An antibody Fv against a DUF2849 protein from Neokomagataea

A glutamate in a loop of the target, a DUF2849 domain-containing protein from Neokomagataea, met both chains of the starting antibody. It belonged to a largely acidic site that also offered nonpolar side chains and exposed backbone. All structures and outcomes described here were predicted by computation, and none was measured in an experiment.

The target sequence: MKRALRVGAGEGVVITANRLLDGAIVWLAADDIWLTRMQRANVFEPEAAVERVSALQSRAQSDGVVGIYEIAVRPEETGPMPVTMRERIRAFGPTVHPQFAYTAQEGVGA

The starting antibody: VH: EVQLVQSGRGLVRPGGSLRLSCAASGFTFSDYAMSWVRQGPGMGLEWVSTISTGGRDIYYVDSVKGRFTISRDNSKDTLFLHMTSLRAEDTAVYYCAKNPFRNSPLQAWSSWGQGTLVTVSS VL: DIVMTQSPSTLSASVGDRVTITCRASQSIGDDLAWYQQKPGKAPKLLMYKASTLHTGVPSRFSGSGSGTEFTLTISSLQTDDFATYYCQKISWKNPTFGPGTKVEIK

The two are predicted to dock like this:
């Protein structure tokens, strides 16, 4: 069952997954490659991301990723900022100052 | 320091064509959406066109659709606007502008070029 | 299509005055609003986005408020550098639009 994503005004969407080989958290970049840095993630308008996630599911095995899903972000000058605390921790790790956090962590995909 | 340096002014007859360029420096050009915004004589600002980081998504204001083509060359850090079938109402100063949001086409503009005057008159 | 309007069209003020400029959207746009300053012969300069988030380097005498359909830009104590035309802009994924501008002149 597809998870309903709530996207507020002025929020975009990024697409994330886990790399199968090492479990690393990855984000879809503008050239459709999977990168470990959230700052490089392509931000989609909400409706555009739905079609992209569908297409990426059929490529998951060849891309070597699992658990492809979308998250809401606010576009910021430093890069996309996840809206929820869970996704901020997943992207940046537990820290008092997110700007100093790692851009990716190993984790269990959805 | 972000810099956007635009091509010089253009004078064109109605129905003519012109290509504007905008050379970028001081930032990773390929990480940002880029736009053209124009301002007619004594007029306010009007957004013209936007191109996404990789060129995948392109948007135009209705009045220029089919006549103007935005493009970018990320290997040369350059933005272009190819204008054809020019009309008197296209007379304006054209600004290139940088989106402030990394890898996002949500349209706002943090840095602007110096402007290029395009005059369309017989 | 969302129409942006601004009031007043022109405002005369003295150095030190508190200045307030209003922008209205024909439909709700949440907080998707930017403000720009433009001086004659110069490109616009971003002041703030998301209705109230100051862009880097903008003096703290500038502030923004509002959401939905009505927004204000406030200059708490006008300085000589602030005489300019101010534009609001609907931030958008596909079809951003500007307000018609408010000119702030020396009294």
């Amino acid at each position: 069952m597809k998870r309903a994503l709530r996207v507020g005004a002025g929020e975009g969407v990024v697409i994330t997954a886990n790399r199968l080989l090492d479990g690393a958290i990855v984000w879809l970049a503008a050239d459709d490659i999977w990168l470990t840095r959230m700052q490089r993630a392509n931000v989609f308008e909400p409706e555009a991301a739905v079609e992209r996630v569908s297409a990426l599911q059929s490529r998951a095995q060849s891309d070597g990723v699992v658990g492809i899903y979308e998250i809401a972000v606010r576009p910021e000058e430093t890069g996309p900022m996840p809206v929820t605390m869970r996704e901020r921790i997943r992207a940046f790790g537990p820290t008092v100052h997110p700007q100093f956090a790692y851009t990716a962590q190993e984790g269990v995909g959805a | 320091e972000v810099q956007l340096v635009q091509s010089g002014r253009g004078l064109v007859r109605p129905g003519g064509s012109l290509r504007l360029s905008c050379a970028a420096s001081g930032f990773t050009f390929s990480d940002y959406a880029m736009s053209w915004v124009r301002q007619g004589p004594g007029m306010g600002l009007e957004w013209v066109s936007t191109i996404s980081t990789g060129g995948r998504d392109i948007y135009y204001v209705d009045s220029v659709k089919g006549r103007f083509t935005i493009s970018r060359d990320n290997s040369k850090d350059t933005l272009f606007l190819h204008m054809t079938s020019l009309r008197a109402e296209d007379t304006a100063v054209y600004y290139c502008a940088k989106n402030p949001f990394r890898n996002s086409p949500l349209q706002a503009w943090s840095s602007w070029g110096q402007g290029t005057l395009v005059t369309v008159s017989s | 299509d969302i129409v942006m309007t601004q009031s007043p069209s022109t405002l005369s003020a003295s150095v030190g005055d508190r200045v307030t400029i209003t922008c209205r959207a024909s439909q709700s746009i949440g907080d998707d609003l930017a403000w720009y300053q433009q001086k004659p012969g110069k490109a616009p300069k971003l002041l703030m986005y998301k209705a109230s988030t100051l862009h880097t380097g903008v003096p703290s005498r500038f502030s923004g408020s509002g959401s939905g359909t009505e927004f204000t830009l406030t200059i708490s104590s006008l300085q000589t550098d602030d005489f300019a035309t101010y534009y609001c802009q609907k931030i958008s994924w596909k079809n951003p639009t500007f307000g018609p501008g408010t000119k702030v002149e020396i009294k």

Numbering is sequential along each chain and follows no antibody scheme. Each trial was built on, and compared with, the best design so far, called the incumbent.

Trial 1 combined heavy R56G with light H55Y. Heavy Arg56, in CDR-H2, had formed a salt bridge with target Asp32 near the like-charged target Arg52, and light His55, in CDR-L2, had hydrogen-bonded to target Glu77, the loop glutamate. When these substitutions were introduced, the predicted verdict for binding was impairment. The glycine made no steady contact, the tyrosine only rested against Glu77, and light Asp31 lost its salt bridge with target Arg74. The missing charge pairs probably contributed.

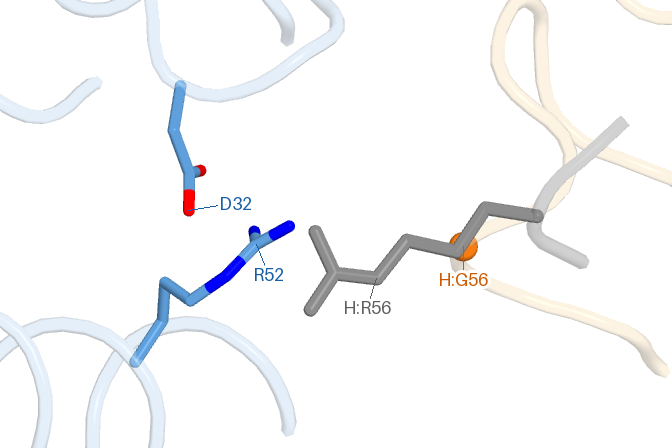
Heavy R56G beside target Asp32 and Arg52, with the old side chain in gray, the new residue in orange and the target in blue. These views use one predicted model apiece and draw its polar contacts as dashes; only those that persist from model to model count as bonds in the text.

Trial 2 made heavy P100L in CDR-H3, light D32S in CDR-L1 and light W93Y in CDR-L3. The proline had touched target Glu77, the aspartate had hydrogen-bonded to the backbone of target Gly10, and the tryptophan had covered target Gly12, Val43, Phe44 and Glu45. Consider this combination, which tended to leave modelled binding alone and was not kept. The leucine still touched Glu77 and the serine lost the hydrogen bond, while the tyrosine bonded to the backbone of target Glu11 and Gly12. Gains and losses may have cancelled.

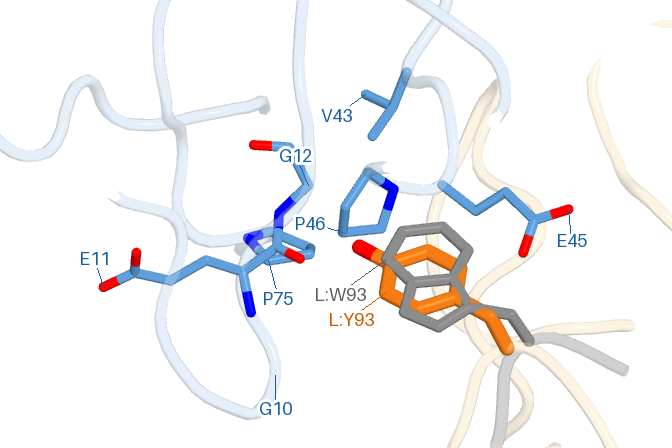
Light W93Y among target Glu11, Gly12, Val43, Glu45 and Pro46.

Trial 3 made heavy Y32W, P100V and F101V. Heavy Tyr32, in CDR-H1, had no steady contact, whereas heavy Pro100 and Phe101 together had lain along target Pro75, Glu76 and Glu77. The variant was predicted to bind far worse. It could not be placed reliably on the target, so its contacts were unknown. A short, branched valine may have been a poor replacement for a broad ring.

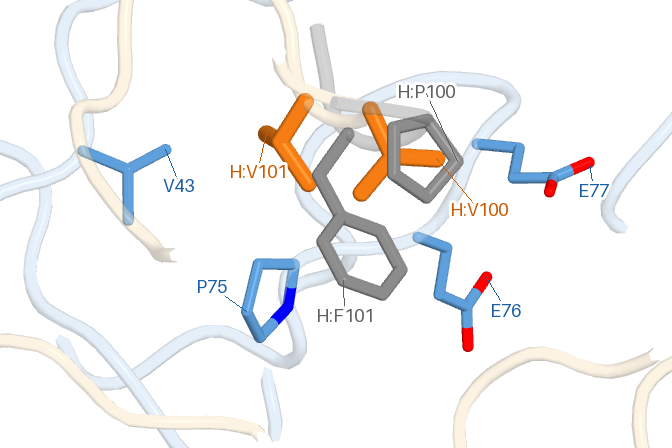
Heavy F101V and P100V near target Pro75, Glu76 and Glu77.

Trial 4 joined heavy F101V and S104E with light D32F. The phenylalanine had touched target Pro75 and Glu76, the CDR-H3 serine had sat against target Val43 and Pro75, and the aspartate had bonded to target Gly10. With these introduced, the computed verdict was severe impairment. No dependable binding geometry emerged. Besides removing the heavy-chain ring, the trial put a charge beside nonpolar target residues, where shedding water would probably be costly.

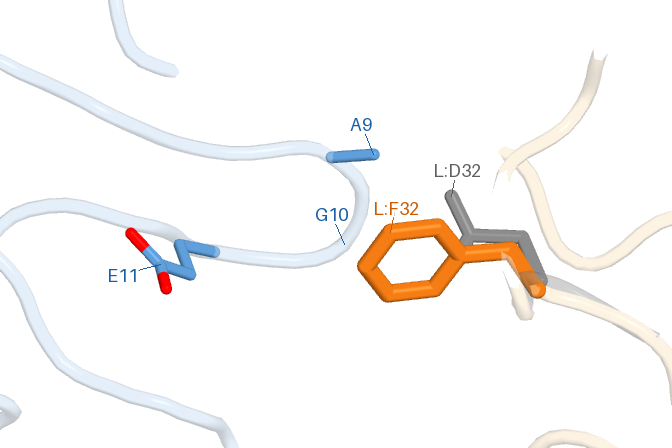
Light D32F, overlaid on the incumbent's pose, near target Ala9, Gly10 and Glu11.

Trial 5 made heavy F101H and N103E with light H55F. Heavy Phe101 had lain on target Pro75 and Glu76, heavy Asn103 had hydrogen-bonded to the backbone of target Gln39 and Val43, and light His55 had bonded to target Glu77. Consider this set, which worsened predicted binding greatly. The antibody's position was left uncertain. Phenylalanine cannot replace histidine's hydrogen bond, and another glutamate may have been unwelcome at an acidic site.

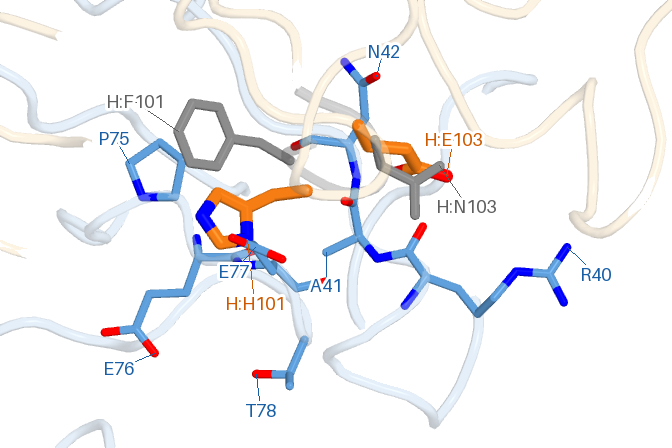
Heavy N103E and F101H, overlaid on the incumbent's pose, near target Arg40 to Asn42 and Pro75 to Thr78.

Trial 6 combined heavy F101M with light K50W and W93N. Light Lys50, in CDR-L2, had bonded to the backbone of target Gly10 near target Arg74, while the rings of heavy Phe101 and light Trp93 had covered the patches around target Pro75 and Phe44. The variant bound far worse in the prediction. It found no convincing placement, plausibly because both of those rings were removed at once.

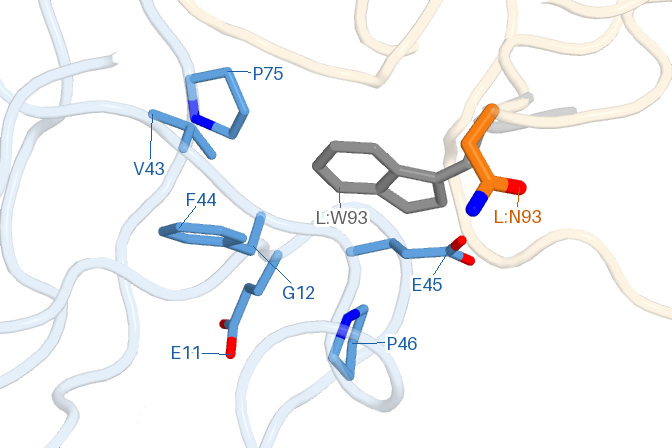
Light W93N, overlaid on the incumbent's pose, near target Gly12 and Val43 to Pro46.

Trial 7 made heavy P100R and P105R, replacing CDR-H3 prolines that had touched target Glu77 and grazed target Val43, respectively. Once the arginines were in, the predicted verdict was severe impairment. No trustworthy complex was obtained. Positive charge might seem suited to an acidic surface, but these long, flexible side chains may have crowded the interface or changed the loop's shape.

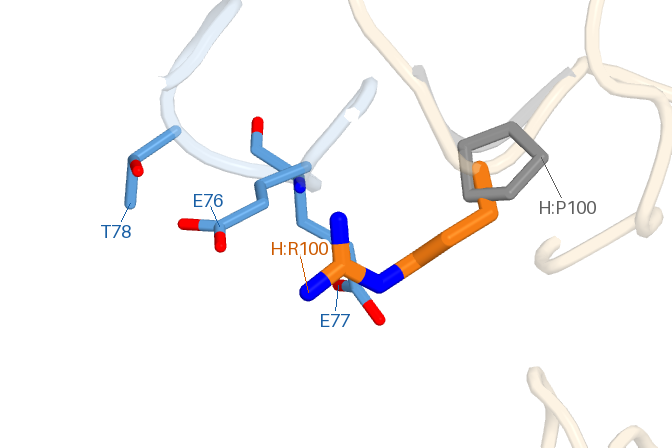
Heavy P100R, overlaid on the incumbent's pose, near target Glu76, Glu77 and Thr78.

Trial 8 made heavy R56Q, N103S and S104F. The arginine had paired with target Asp32, the asparagine had bonded to target Gln39 and Val43, and the serine had touched target Val43 and Pro75. Consider these substitutions, which tended to worsen computed binding. The glutamine bonded to target Asn42, the new serine held Gln39 alone, and the phenylalanine spread onto target Glu11, Gly12, Val73 and Arg74 as well. Yet heavy Pro100 and Leu106 lost their packing and light Asp31 its salt bridge, suggesting that the ring gained ground by displacing its neighbours.

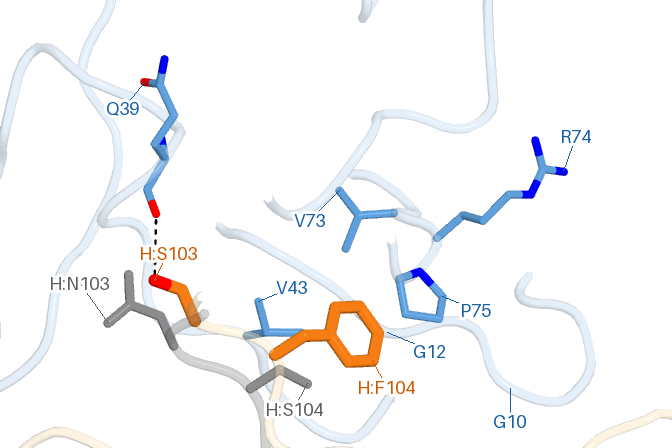
Heavy S104F and N103S among target Gly12, Gln39, Val43 and Val73 to Pro75.

Trial 9 paired heavy R102L with light W93F. The CDR-H3 arginine had leaned on target Gln39, and the tryptophan on target Gly12 and Val43 to Glu45. The variant was predicted to bind better and became the incumbent. The leucine lay against target Thr78 and Gly79, with its backbone bonded to that of target Glu76. The phenylalanine covered target Glu11, Gly12, Glu45 and Pro46, and light Lys94 gained a salt bridge with target Glu47. Smaller nonpolar side chains may have let the loops settle, though neither substitution was tested alone.

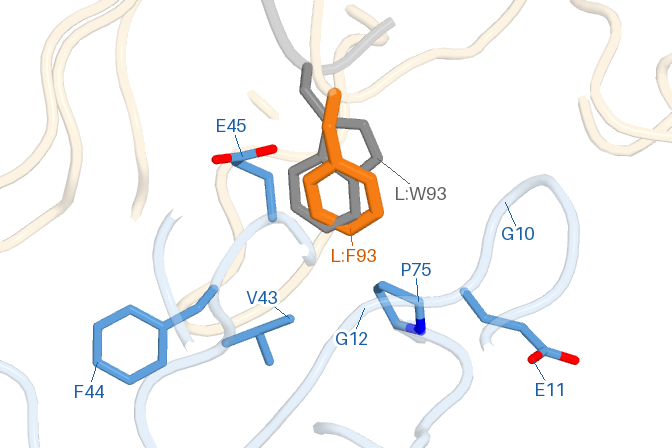
Light W93F among target Glu11, Gly12, Val43, Phe44 and Glu45.

Trial 10 added heavy A108V with light D32A and H55Y. In this incumbent, neither heavy Ala108 nor light His55 touched the target steadily, while light Asp32 still bonded to target Gly10. When these were introduced, the modelled verdict was improvement, and all three were carried forward. The new alanine rested on target Ala9, the tyrosine brushed target Glu77, and the valine made no lasting contact. Light Lys50 gained packing against target Arg74 and light Phe93 against target Phe44, although heavy Leu102 left target Gly79. Removing a negative charge near an acidic site may have outweighed the lost hydrogen bond.

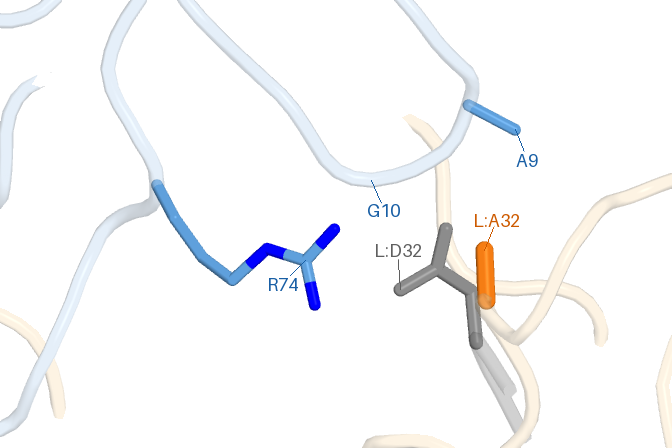
Light D32A beside target Ala9, Gly10 and Arg74.

Trial 11 made light I29K and L33S in CDR-L1. The isoleucine had only grazed target Ala9, and the leucine had no steady contact. The variant bound worse in the model. The new residues engaged the target no more than the old. Heavy Leu102 regained contacts around target Thr78, but light Asp31 lost target Arg74 and light Phe93 lost target Phe44. Hydrophobic residues often anchor this loop from beneath, so polar replacements may have loosened it.

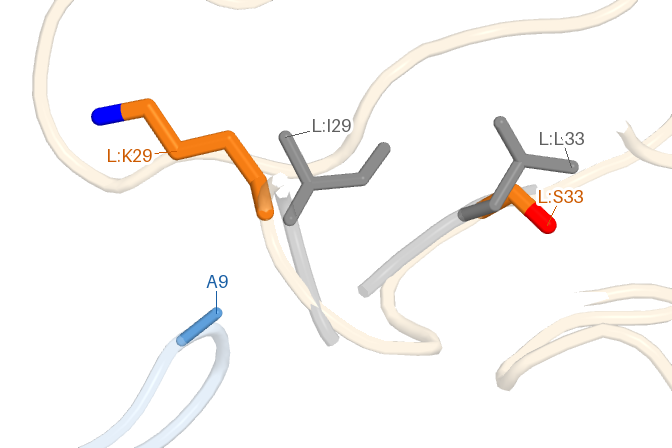
Light I29K and L33S with target Ala9.

Trial 12 made heavy P102L's reverse, L102P, and restored two starting residues through light A32D and F93W. The leucine had touched target Gln39, the alanine target Ala9, and the phenylalanine target Glu11, Gly12 and Val43 to Pro46. Consider this combination, which sharply worsened predicted binding. The proline lay on target Glu77 and Gly79, and the aspartate recovered its bond to target Gly10, but the tryptophan missed Glu11 and Pro46. Light Lys50 lost a salt bridge with target Glu76, and heavy Leu106 left Gly10. The reversions may have undone earlier gains while proline constrained CDR-H3.

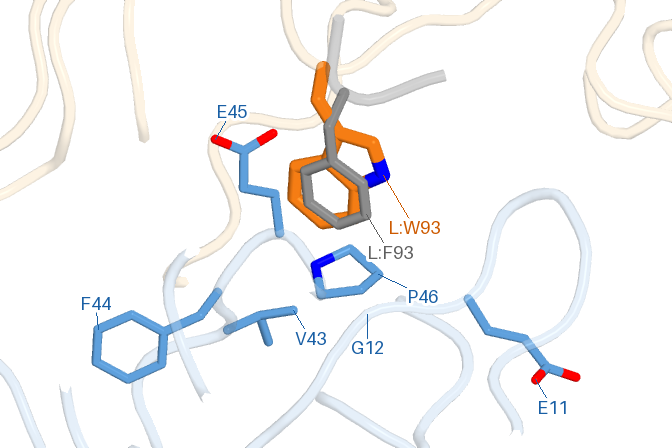
Light F93W among target Glu11, Gly12 and Val43 to Pro46.

Trial 13 paired heavy D57S with light F93L. The CDR-H2 aspartate had only skimmed target Phe44, whereas the phenylalanine had spanned the broad patch just described. With these introduced, the computed verdict was severe impairment. The serine made no steady contact, the leucine reached only target Glu45 and Pro46, and light Tyr49 lost its hydrogen bond to target Glu77. The shrunken footprint suggested that this patch needed a flat ring as well as hydrophobicity.

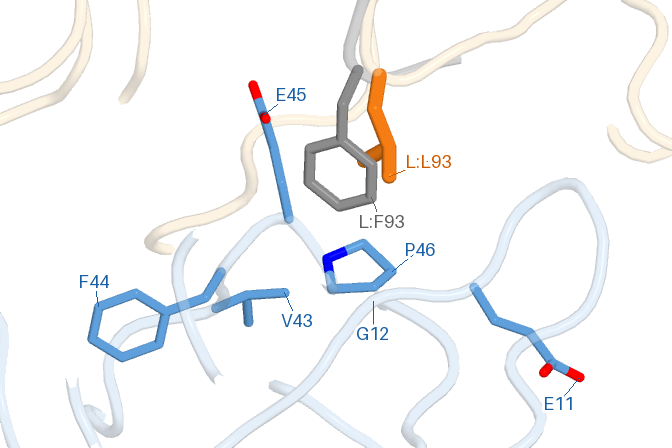
Light F93L among target Glu11, Gly12 and Val43 to Pro46.

Trial 14 made heavy R56G with light D31N and I91S. The arginine and aspartate had formed salt bridges with target Asp32 and Arg74, respectively, and the CDR-L3 isoleucine had brushed target Gly10. The variant was predicted to bind far worse. Its orientation on the target was unresolved, perhaps because those charge pairs had helped to position the antibody.

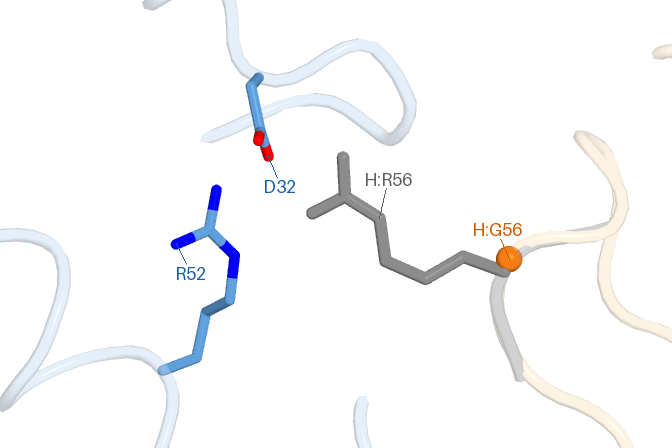
Heavy R56G, overlaid on the incumbent's pose, beside target Asp32 and Arg52.

Trial 15 made heavy P100L, F101Y and Q107N in CDR-H3. The proline had by now only grazed target Glu77, the phenylalanine had lain on target Pro75 and Glu76, and the glutamine had no steady contact. Consider this set, which tended to improve predicted binding and became the incumbent. The leucine settled against Glu77, the tyrosine preserved the ring's contacts, and the asparagine remained unengaged, while light Lys50 lost its packing on target Arg74. Leucine's longer reach may have helped, but its contribution was not isolated.

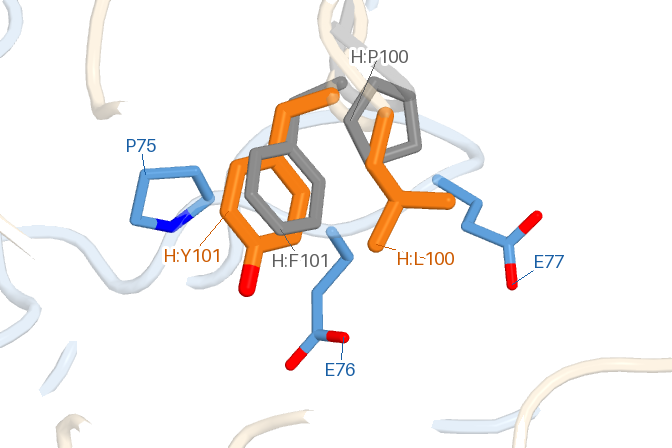
Heavy F101Y and P100L beside target Pro75, Glu76 and Glu77.

That design was the best overall and was predicted to bind far better than the start. It carried heavy P100L, F101Y, R102L, Q107N and A108V, with light D32A, H55Y and W93F.

The final antibody: VH: EVQLVQSGRGLVRPGGSLRLSCAASGFTFSDYAMSWVRQGPGMGLEWVSTISTGGRDIYYVDSVKGRFTISRDNSKDTLFLHMTSLRAEDTAVYYCAKNLYLNSPLNVWSSWGQGTLVTVSS VL: DIVMTQSPSTLSASVGDRVTITCRASQSIGDALAWYQQKPGKAPKLLMYKASTLYTGVPSRFSGSGSGTEFTLTISSLQTDDFATYYCQKISFKNPTFGPGTKVEIK

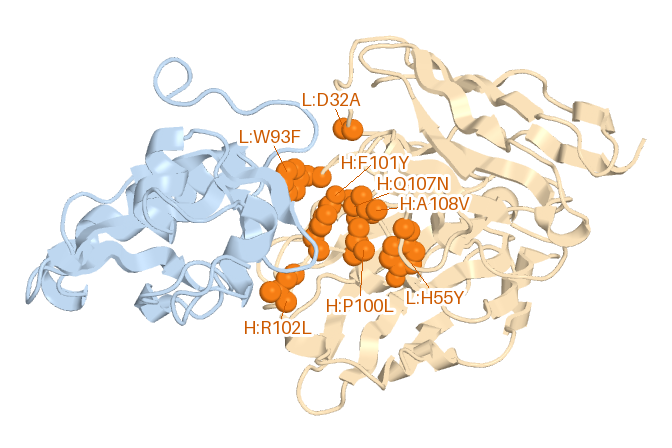
The whole final complex, with the target in pale blue, the antibody in pale orange and the side chains that differ from the start as orange spheres.

Against this target, the predictions favored aromatic rings at heavy position 101, over target Pro75 and Glu76, and at light position 93, where phenylalanine spanned target Glu11, Gly12 and Phe44 to Pro46. Around these they favored leucines at heavy 100, 102 and 106, small residues at heavy 104 and light 32, and heavy Asn103 with its backbone bond to target Val43. Salt bridges completed the interface, with heavy Asp31 and Arg56 meeting target Arg40 and Asp32, light Asp31 and Lys50 meeting target Arg74 and Glu76, and light Lys94 meeting target Glu45 and Glu47. Light Tyr49 supplied a hydrogen bond to target Glu77.

Because substitutions always came in groups, each of these preferences remained an inference. The predictions disfavored designs that gave up either six-membered ring, removed the charge from heavy Arg56 or light Asp31, made the hydrophobic residues of CDR-L1 polar, or put new charges into CDR-H3.